# Recognition of a bacterial sensory transduction regulator by a nanobody

The target is a bacterial sensory transduction regulator, or possibly one domain of it. Its site is a surface of β-strands and adjoining loops, where aromatic and aliphatic side chains lie among acidic ones.

Target sequence: MDKNEVLEKLEVLGFDIEEVPDFGYIFKFEGLTLLYMPDDDEDFLRFAAPNVFDVTDENRAFVLEVVNETNLTIKYSKVCAYGEQVWVFYEYRMFGGELEDIIEHSLYLLRATVALFHRKVEGSDIEVNENYDEKGEES

Starting nanobody sequence: QVQLVESGGALVQPGGSLRLSCAASGFTQSILLTRWYRQAPGKEREWVAGMLVQFGETSYEDSVKGRFTISRDDARNTVYLQMNSLKPEDTAVYYCNVYADENYWGQGTQVTVSS

Folding the sequences together gives this model.
Amino acid sequence: MDKNEVLEKLEVLGFDIEEVPDFGYIFKFEGLTLLYMPDDDEDFLRFAAPNVFDVTDENRAFVLEVVNETNLTIKYSKVCAYGEQVWVFYEYRMFGGELEDIIEHSLYLLRATVALFHRKVEGSDIEVNENYDEKGEES
Amino acid sequence: QVQLVESGGALVQPGGSLRLSCAASGFTQSILLTRWYRQAPGKEREWVAGMLVQFGETSYEDSVKGRFTISRDDARNTVYLQMNSLKPEDTAVYYCNVYADENYWGQGTQVTVSS
């Protein structure tokens, strides 16, 4: 799909979009910073939630365990501990359907993945960013 | 409290070099982006260079490619802009920008390239 079509739909959904040259487009979704990352393969829709948790030498082994457990539970999304941060990526191959509906559903699934990761980390007595729990929770 | 402290702006001759610094402190969330913007007299502020901090990927506006280099010192939480082969059209106030949970801006540092 055309990146301008995706950007148009994001604007219709009410998001304020900031272009980051060469890297993508950032916006806020229910307290979460998200990145729209246009793919060279036009069949894919790609979003990320950057920096959802800090990784240190002290917590790396534990964080990797939580990343693995989260990935075993979820579909479509992937959680990555890379460098000093945890990121969540959502990639979707467009195979039909309405673009706006797929975008909206993708954003909710991405937020749900972030929330699940945070809940698993919180249950292990590691500090979690409470802003996601207050603003974006859907239950 | 978030602080961005820029330094290094000066008057230089064409062909000269300068290194700008931006010391960042007080952030409660990890920095996603660090960028340099500039604003020449009577013009709108324009993007010059940026870094996606997590991956160290850099990007440059076409007119500065090959002349300017953005870099970061993680230990000092400081971002640099090395400016080589300076031209009169590089004359501007240079602003440090950081995106973490939102945009944060420094006060700017003046660079003047005079023939």

Residues are numbered sequentially along each chain, not by an antibody scheme. All structures and binding outcomes here are computed predictions, untested by experiment. Each mutant is made from, and compared with, the best design so far, called the parent. Edits are always in the binder.

## Ile31Trp/Ser59Met

Ile31 in CDR1 grazes target Gln85, while Ser59 in CDR2 rests against target Asp22 and hydrogen-bonds to it. With both edits, the binder is predicted to end up binding about as well as before, and the parent stays. The Trp31 backbone bonds to Gln85, but Met59 gives up the Asp22 bond and binder Glu57 leaves target Phe23. Gain and loss may cancel.

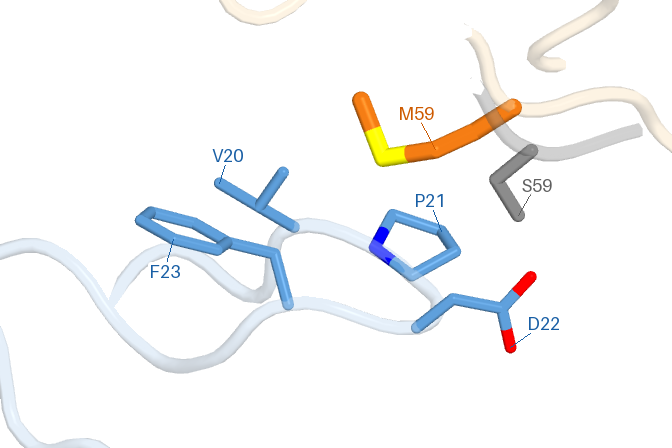
Ser59Met near target Val20, Pro21, Asp22 and Phe23, with the old side chain gray, the new one orange and target residues blue. Here and below, any dashes link polar atoms that lie close in one sampled model; some don't hold up in repeat predictions, and the text doesn't count them.

## Glu57Lys

Glu57 in CDR2 lies against target Phe23. Lysine here makes for a far better predicted binder, which becomes the parent. Lys57 keeps the contact, and binder Ser59 now also meets Phe23. The likely reason is electrostatic, since the edit removes a carboxylate from the neighbourhood of target Asp22.

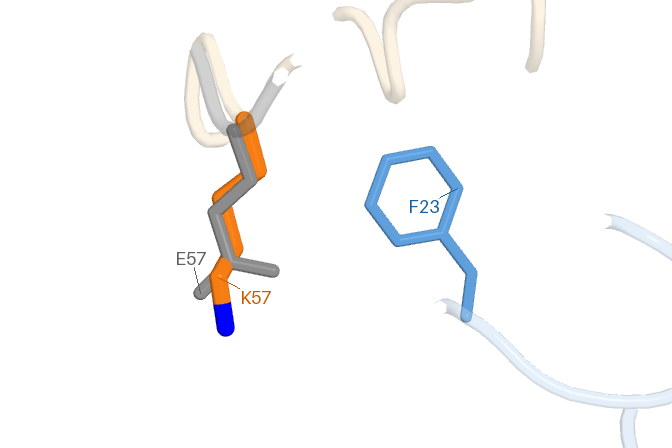
Glu57Lys beside target Phe23.

## Tyr99Leu/Asp101Lys

In CDR3, Tyr99 covers target Ile26 and Thr33 and hydrogen-bonds to the latter, while the Asp101 backbone bonds to target Lys28. With these edits present, the binder's hold is expected to loosen greatly. Lys101 keeps the backbone bond and adds one to Thr33, but Leu99 scarcely reaches the target. Among other shifts, binder Asn103 loses its bond to target Glu18, and binder Gln54 and Phe55 leave target Trp87. Loss of the tyrosine is a plausible cause, though the edits are not separated.

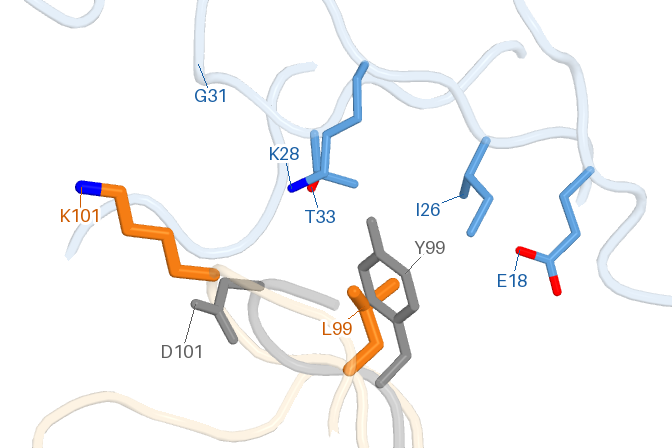
Tyr99Leu/Asp101Lys with target Glu18, Ile26, Lys28 and Thr33.

## Ser59Ile

Ser59 hydrogen-bonds to target Asp22 and fits against it and Phe23. Isoleucine is predicted to render the binder far less potent at binding. No reliable bound arrangement emerges, so new contacts cannot be described. A rigid β-branched group may crowd a space to which the flexible methionine can adapt.

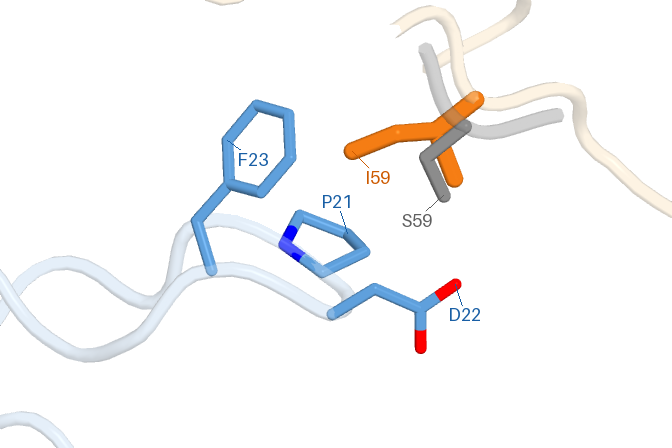
Ser59Ile with target Pro21, Asp22 and Phe23.

## Gln54Leu/Thr58Met

In CDR2, Gln54 contacts target Tyr82, Gln85 and Trp87 and hydrogen-bonds to the backbone of Tyr82 and Gln85. Thr58 only brushes target Phe23. Modelled target engagement is reduced relative to the parent. Leu54 keeps the same neighbours but cannot form those bonds, and Met58 remains marginal. Covering polar backbone with a bulky nonpolar group may explain the decline.

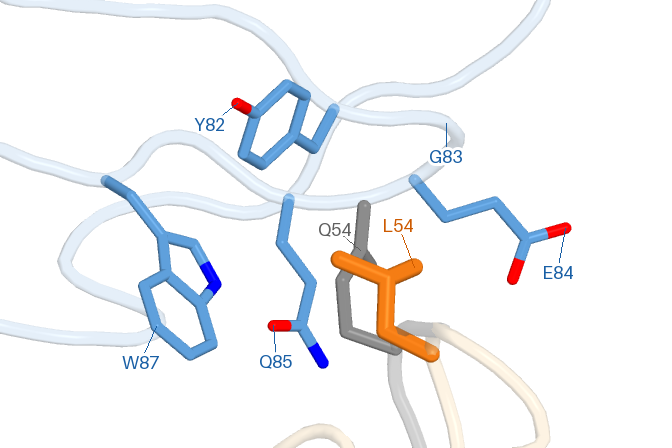
Gln54Leu with target Tyr82, Gln85 and Trp87.

## Gln29Arg/Gln54Ala

Gln29 in CDR1 has no lasting partner, whereas Gln54 bonds to the target backbone at Tyr82 and Gln85. This mutant ends up binding better in the prediction and becomes the parent. Arg29 grazes target Asp54, and Ala54 retains only the contact with target Trp87. The Gln54 bonds thus appear dispensable here. Alanine may leave the backbone more accessible to water than leucine does, or arginine may favor the acidic surface.

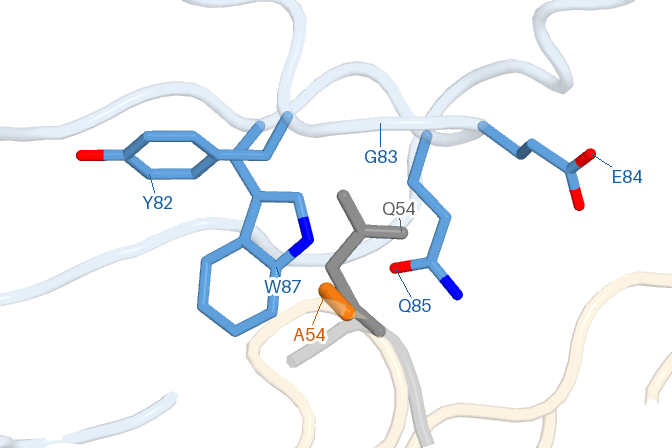
Gln54Ala with target Tyr82, Gln85 and Trp87.

## Arg35Ile

Arg35 in CDR1 forms a salt bridge with target Glu18. Isoleucine makes for a far worse binder in the model. Ile35 only skims target Val20, and a new contact between binder Leu33 and target Phe23 does not compensate. As the edit stands alone, the broken ion pair is the likely cause.

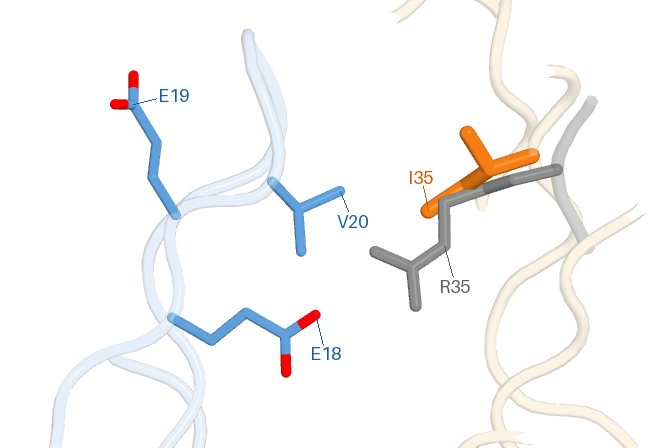
Arg35Ile with target Glu18, Glu19 and Val20.

## Phe55Trp/Tyr99Lys

Phe55 in CDR2 sits against target Tyr82 and Trp87, and Tyr99 against target Ile26 and Thr33. With both replaced, the predicted hold loosens sharply. Trp55 extends its reach to target Phe89, but Lys99 abandons the tyrosine's partners and merely grazes target Glu18. Binder Asp101 also loses its bond to target Lys28. Suspicion again falls on removing Tyr99, although a cost from tryptophan cannot be excluded.

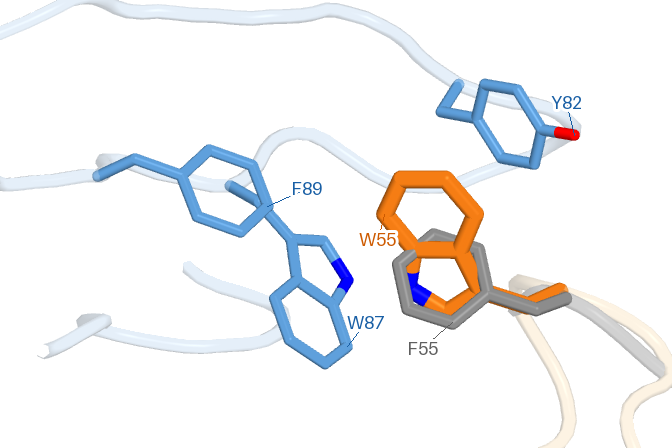
Phe55Trp with target Tyr82, Trp87 and Phe89.

## Gly56Arg/Ala100Val

Neither Gly56 in CDR2 nor Ala100 in CDR3 touches the target consistently. The pair is predicted to render the binder more potent at binding, and it is carried forward. The new residues also lack steady partners, though binder Ser30 gains a hydrogen bond to target Asn51. Direct contacts explain little here. Long-range attraction or a firmer loop conformation may contribute.

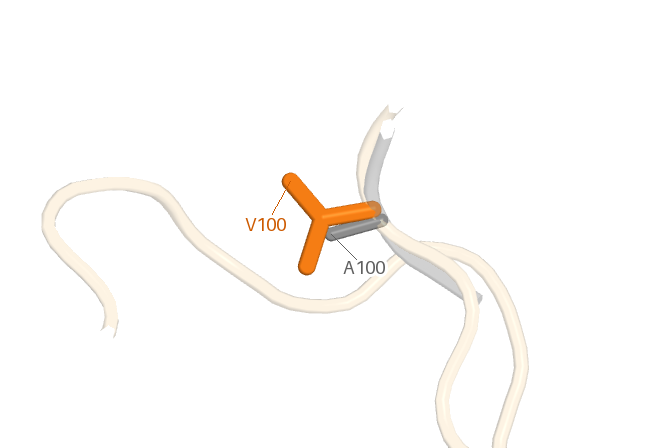
Ala100Val, with no target residue near enough to be drawn.

## Arg29His

In the current parent, Arg29 lies along target Asn51 and bonds to its side chain and backbone. With histidine, computed engagement is comparable, and the parent stays. His29 bonds to target Asp54 instead, suggesting that one polar partner can substitute for another.

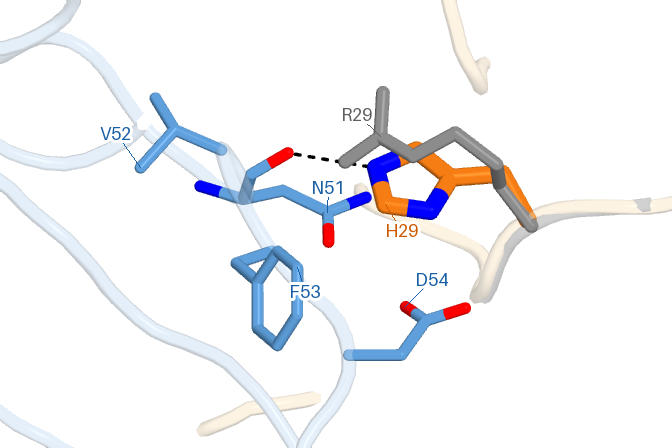
Arg29His with target Asn51 and Asp54.

## Phe55Tyr/Ser59Thr

Phe55 meets target Tyr82 and Trp87, while Ser59 bonds to target Asp22 beside Phe23. After these edits, the binder is expected to end up binding worse. Tyr55 preserves the aromatic contacts, and Thr59 stays in place but loses the hydrogen bond. This fits an intolerance of β-branching at position 59, though the tyrosine hydroxyl may also carry a cost.

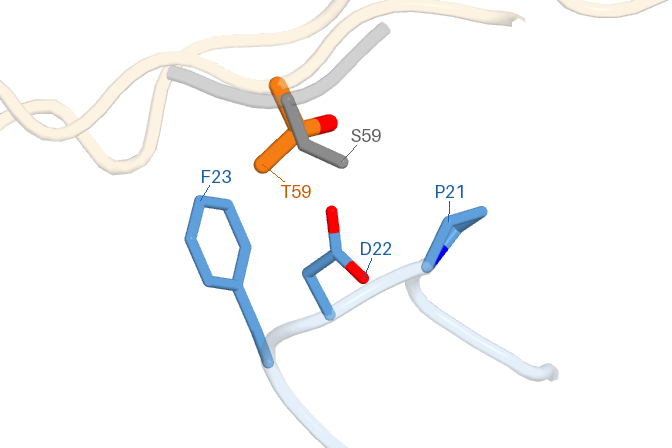
Ser59Thr with target Pro21, Asp22 and Phe23.

## Leu33Phe/Lys57Leu

Leu33 in CDR1 touches target Val20, and Lys57 touches target Phe23. The edits make for essentially unchanged predicted binding and are not kept. Phe33 additionally reaches target Ile26, while Leu57 maintains the Phe23 contact. Position 57 may need the absence of an acid more than a positive charge, unless Phe33 masks a loss.

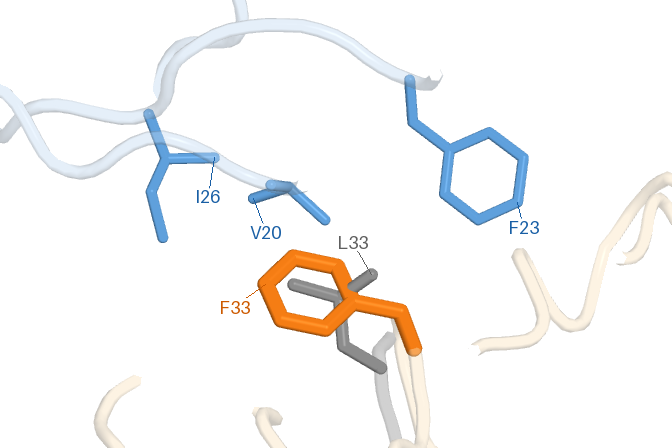
Leu33Phe with target Val20, Phe23 and Ile26.

## Leu52Pro/Phe55Lys

Leu52 in CDR2 spans target Phe23 and Trp87, and Phe55 spans target Tyr82 and Trp87. With this pair present, the modelled hold loosens. Pro52 keeps only Phe23 and Lys55 only Tyr82, while binder Lys57 and Ser59 slip off Phe23. Uncovering Trp87 probably matters, and proline may also distort the loop.

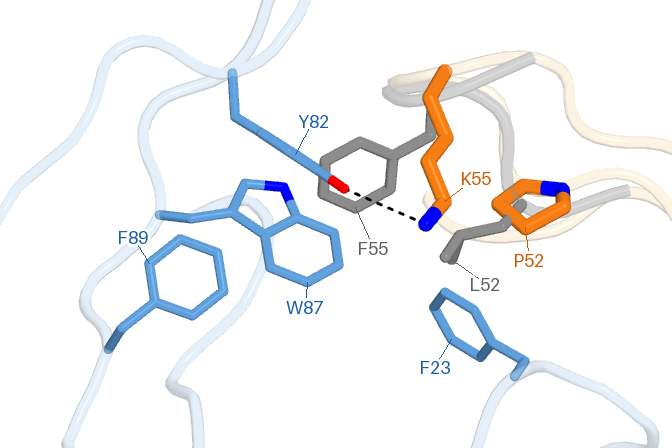
Leu52Pro/Phe55Lys with target Phe23, Tyr82, Trp87 and Phe89.

## Arg29His/Ser30Thr

Arg29 bonds to target Asn51, and its neighbour Ser30 to target Asn51, Asp54 and Gln85. The edits are predicted to leave the binder about equally potent at binding, so the parent stays. His29 turns to Asp54, while Thr30 keeps the bonds to Asn51 and Asp54 but not Gln85. Closer packing against Asp54 may offset that loss.

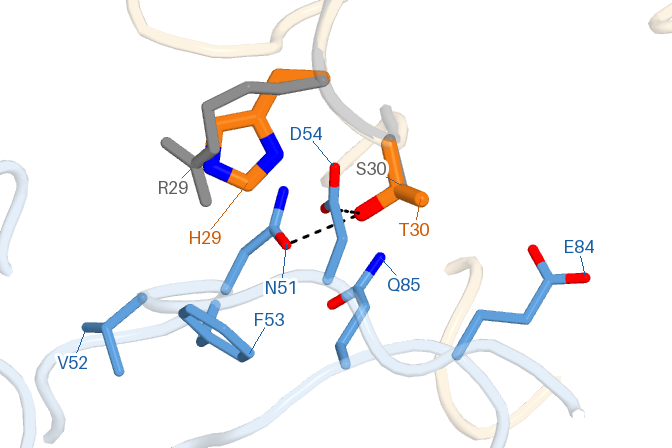
Arg29His/Ser30Thr with target Asn51, Asp54 and Gln85.

## Gly50Lys

Gly50 in CDR2 makes only glancing contact with target Phe23. With lysine, predicted engagement is greatly reduced. Lys50 presses against target Val20, Pro21 and Phe23 and bonds to the Pro21 backbone. Elsewhere, binder Ser30 loses a hydrogen bond to target Asn51, as does binder Tyr99 to target Thr33. A long, charged side chain probably costs too much to bury here and may displace the wider interface.

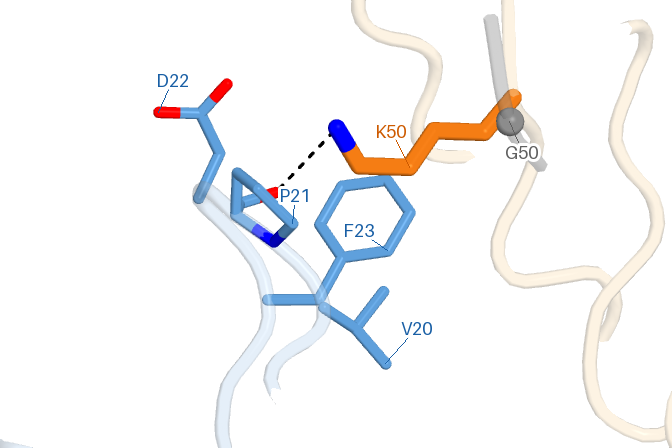
Gly50Lys with target Val20, Pro21, Asp22 and Phe23.

## Leu52Ala/Ser59Asp

Leu52 contacts target Phe23 and Trp87, and Ser59 bonds to target Asp22. The mutant ends up binding far worse in the prediction. Ala52 no longer reaches Trp87, Asp59 sets a negative charge beside Asp22, and binder Tyr99 loses its bond to target Thr33. Repulsion and lost packing could both contribute.

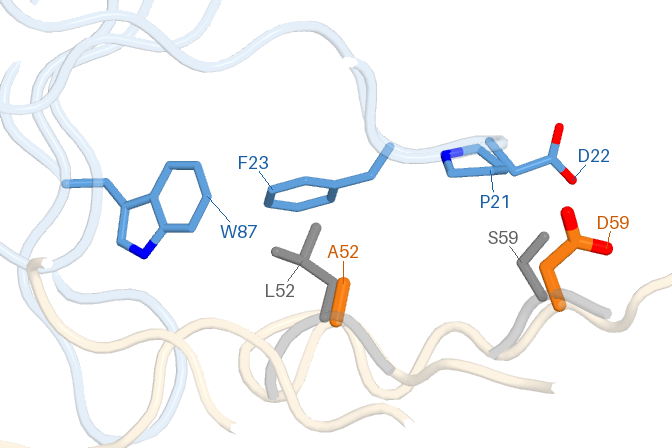
Leu52Ala/Ser59Asp with target Asp22, Phe23 and Trp87.

## Leu32Ala/Phe55Ile

Leu32 in CDR1 rests on target Pro50 and Trp87, and Phe55 on target Tyr82 and Trp87. Computed engagement is comparable to that of the parent, which stays. Both new residues leave Trp87, with Ala32 meeting target Asn51 and Ile55 keeping Tyr82. Target Glu84 gains a salt bridge to binder Arg56 and a backbone bond to binder Ala54, which may repay the lost packing.

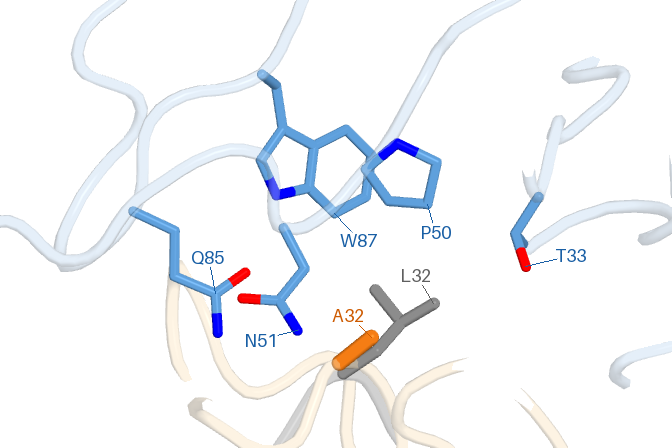
Leu32Ala with target Pro50, Asn51 and Trp87.

## Gln29Arg/Gln54Ala/Gly56Arg/Glu57Lys/Ala100Val

The best design overall carries these five edits. It is predicted to bind far better than the starting nanobody, with a confidently modelled interface.

Final sequence: QVQLVESGGALVQPGGSLRLSCAASGFTRSILLTRWYRQAPGKEREWVAGMLVAFRKTSYEDSVKGRFTISRDDARNTVYLQMNSLKPEDTAVYYCNVYVDENYWGQGTQVTVSS

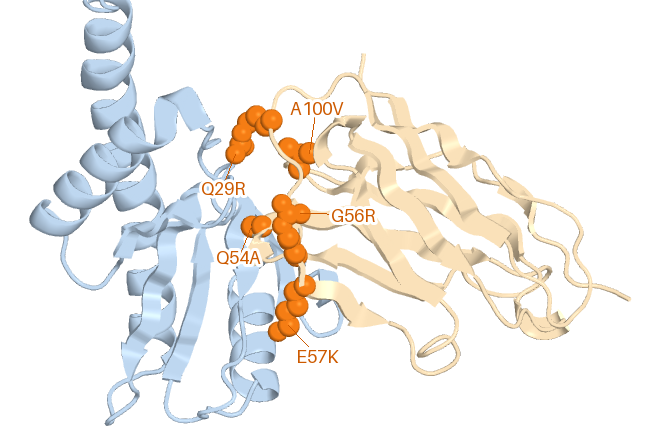
The final complex, with the target pale blue, the binder pale orange and side chains that differ from the start as orange spheres.

## What the target wants from a binder

The predictions favor an interface anchored by binder Arg35, paired with target Glu18, and probably by binder Tyr99, lying over target Ile26 and Thr33. Between target Phe23 and Trp87 they favor a hydrophobic side chain such as binder Leu52, although the evidence for both Tyr99 and Leu52 comes from paired edits. Binder Leu32 and Phe55 add nonpolar cover that seems exchangeable for polar contacts nearby.

Small residues suit the binder's close approaches: glycine at 50, serine at 59, serine or threonine at 30, and perhaps alanine at 54. Position 29 accepts arginine or histidine. Every retained step makes the binder's net charge more positive, in keeping with an acidic site, but only Glu57Lys shows a benefit in isolation.

The predictions disfavor acids at binder positions 57 and 59, β-branching at 59, and loss of the Arg35 salt bridge. Positive charge also needs careful placement, since the mutants with lysine at 50, 55 or 99, facing largely nonpolar target surface, are all predicted to bind less well.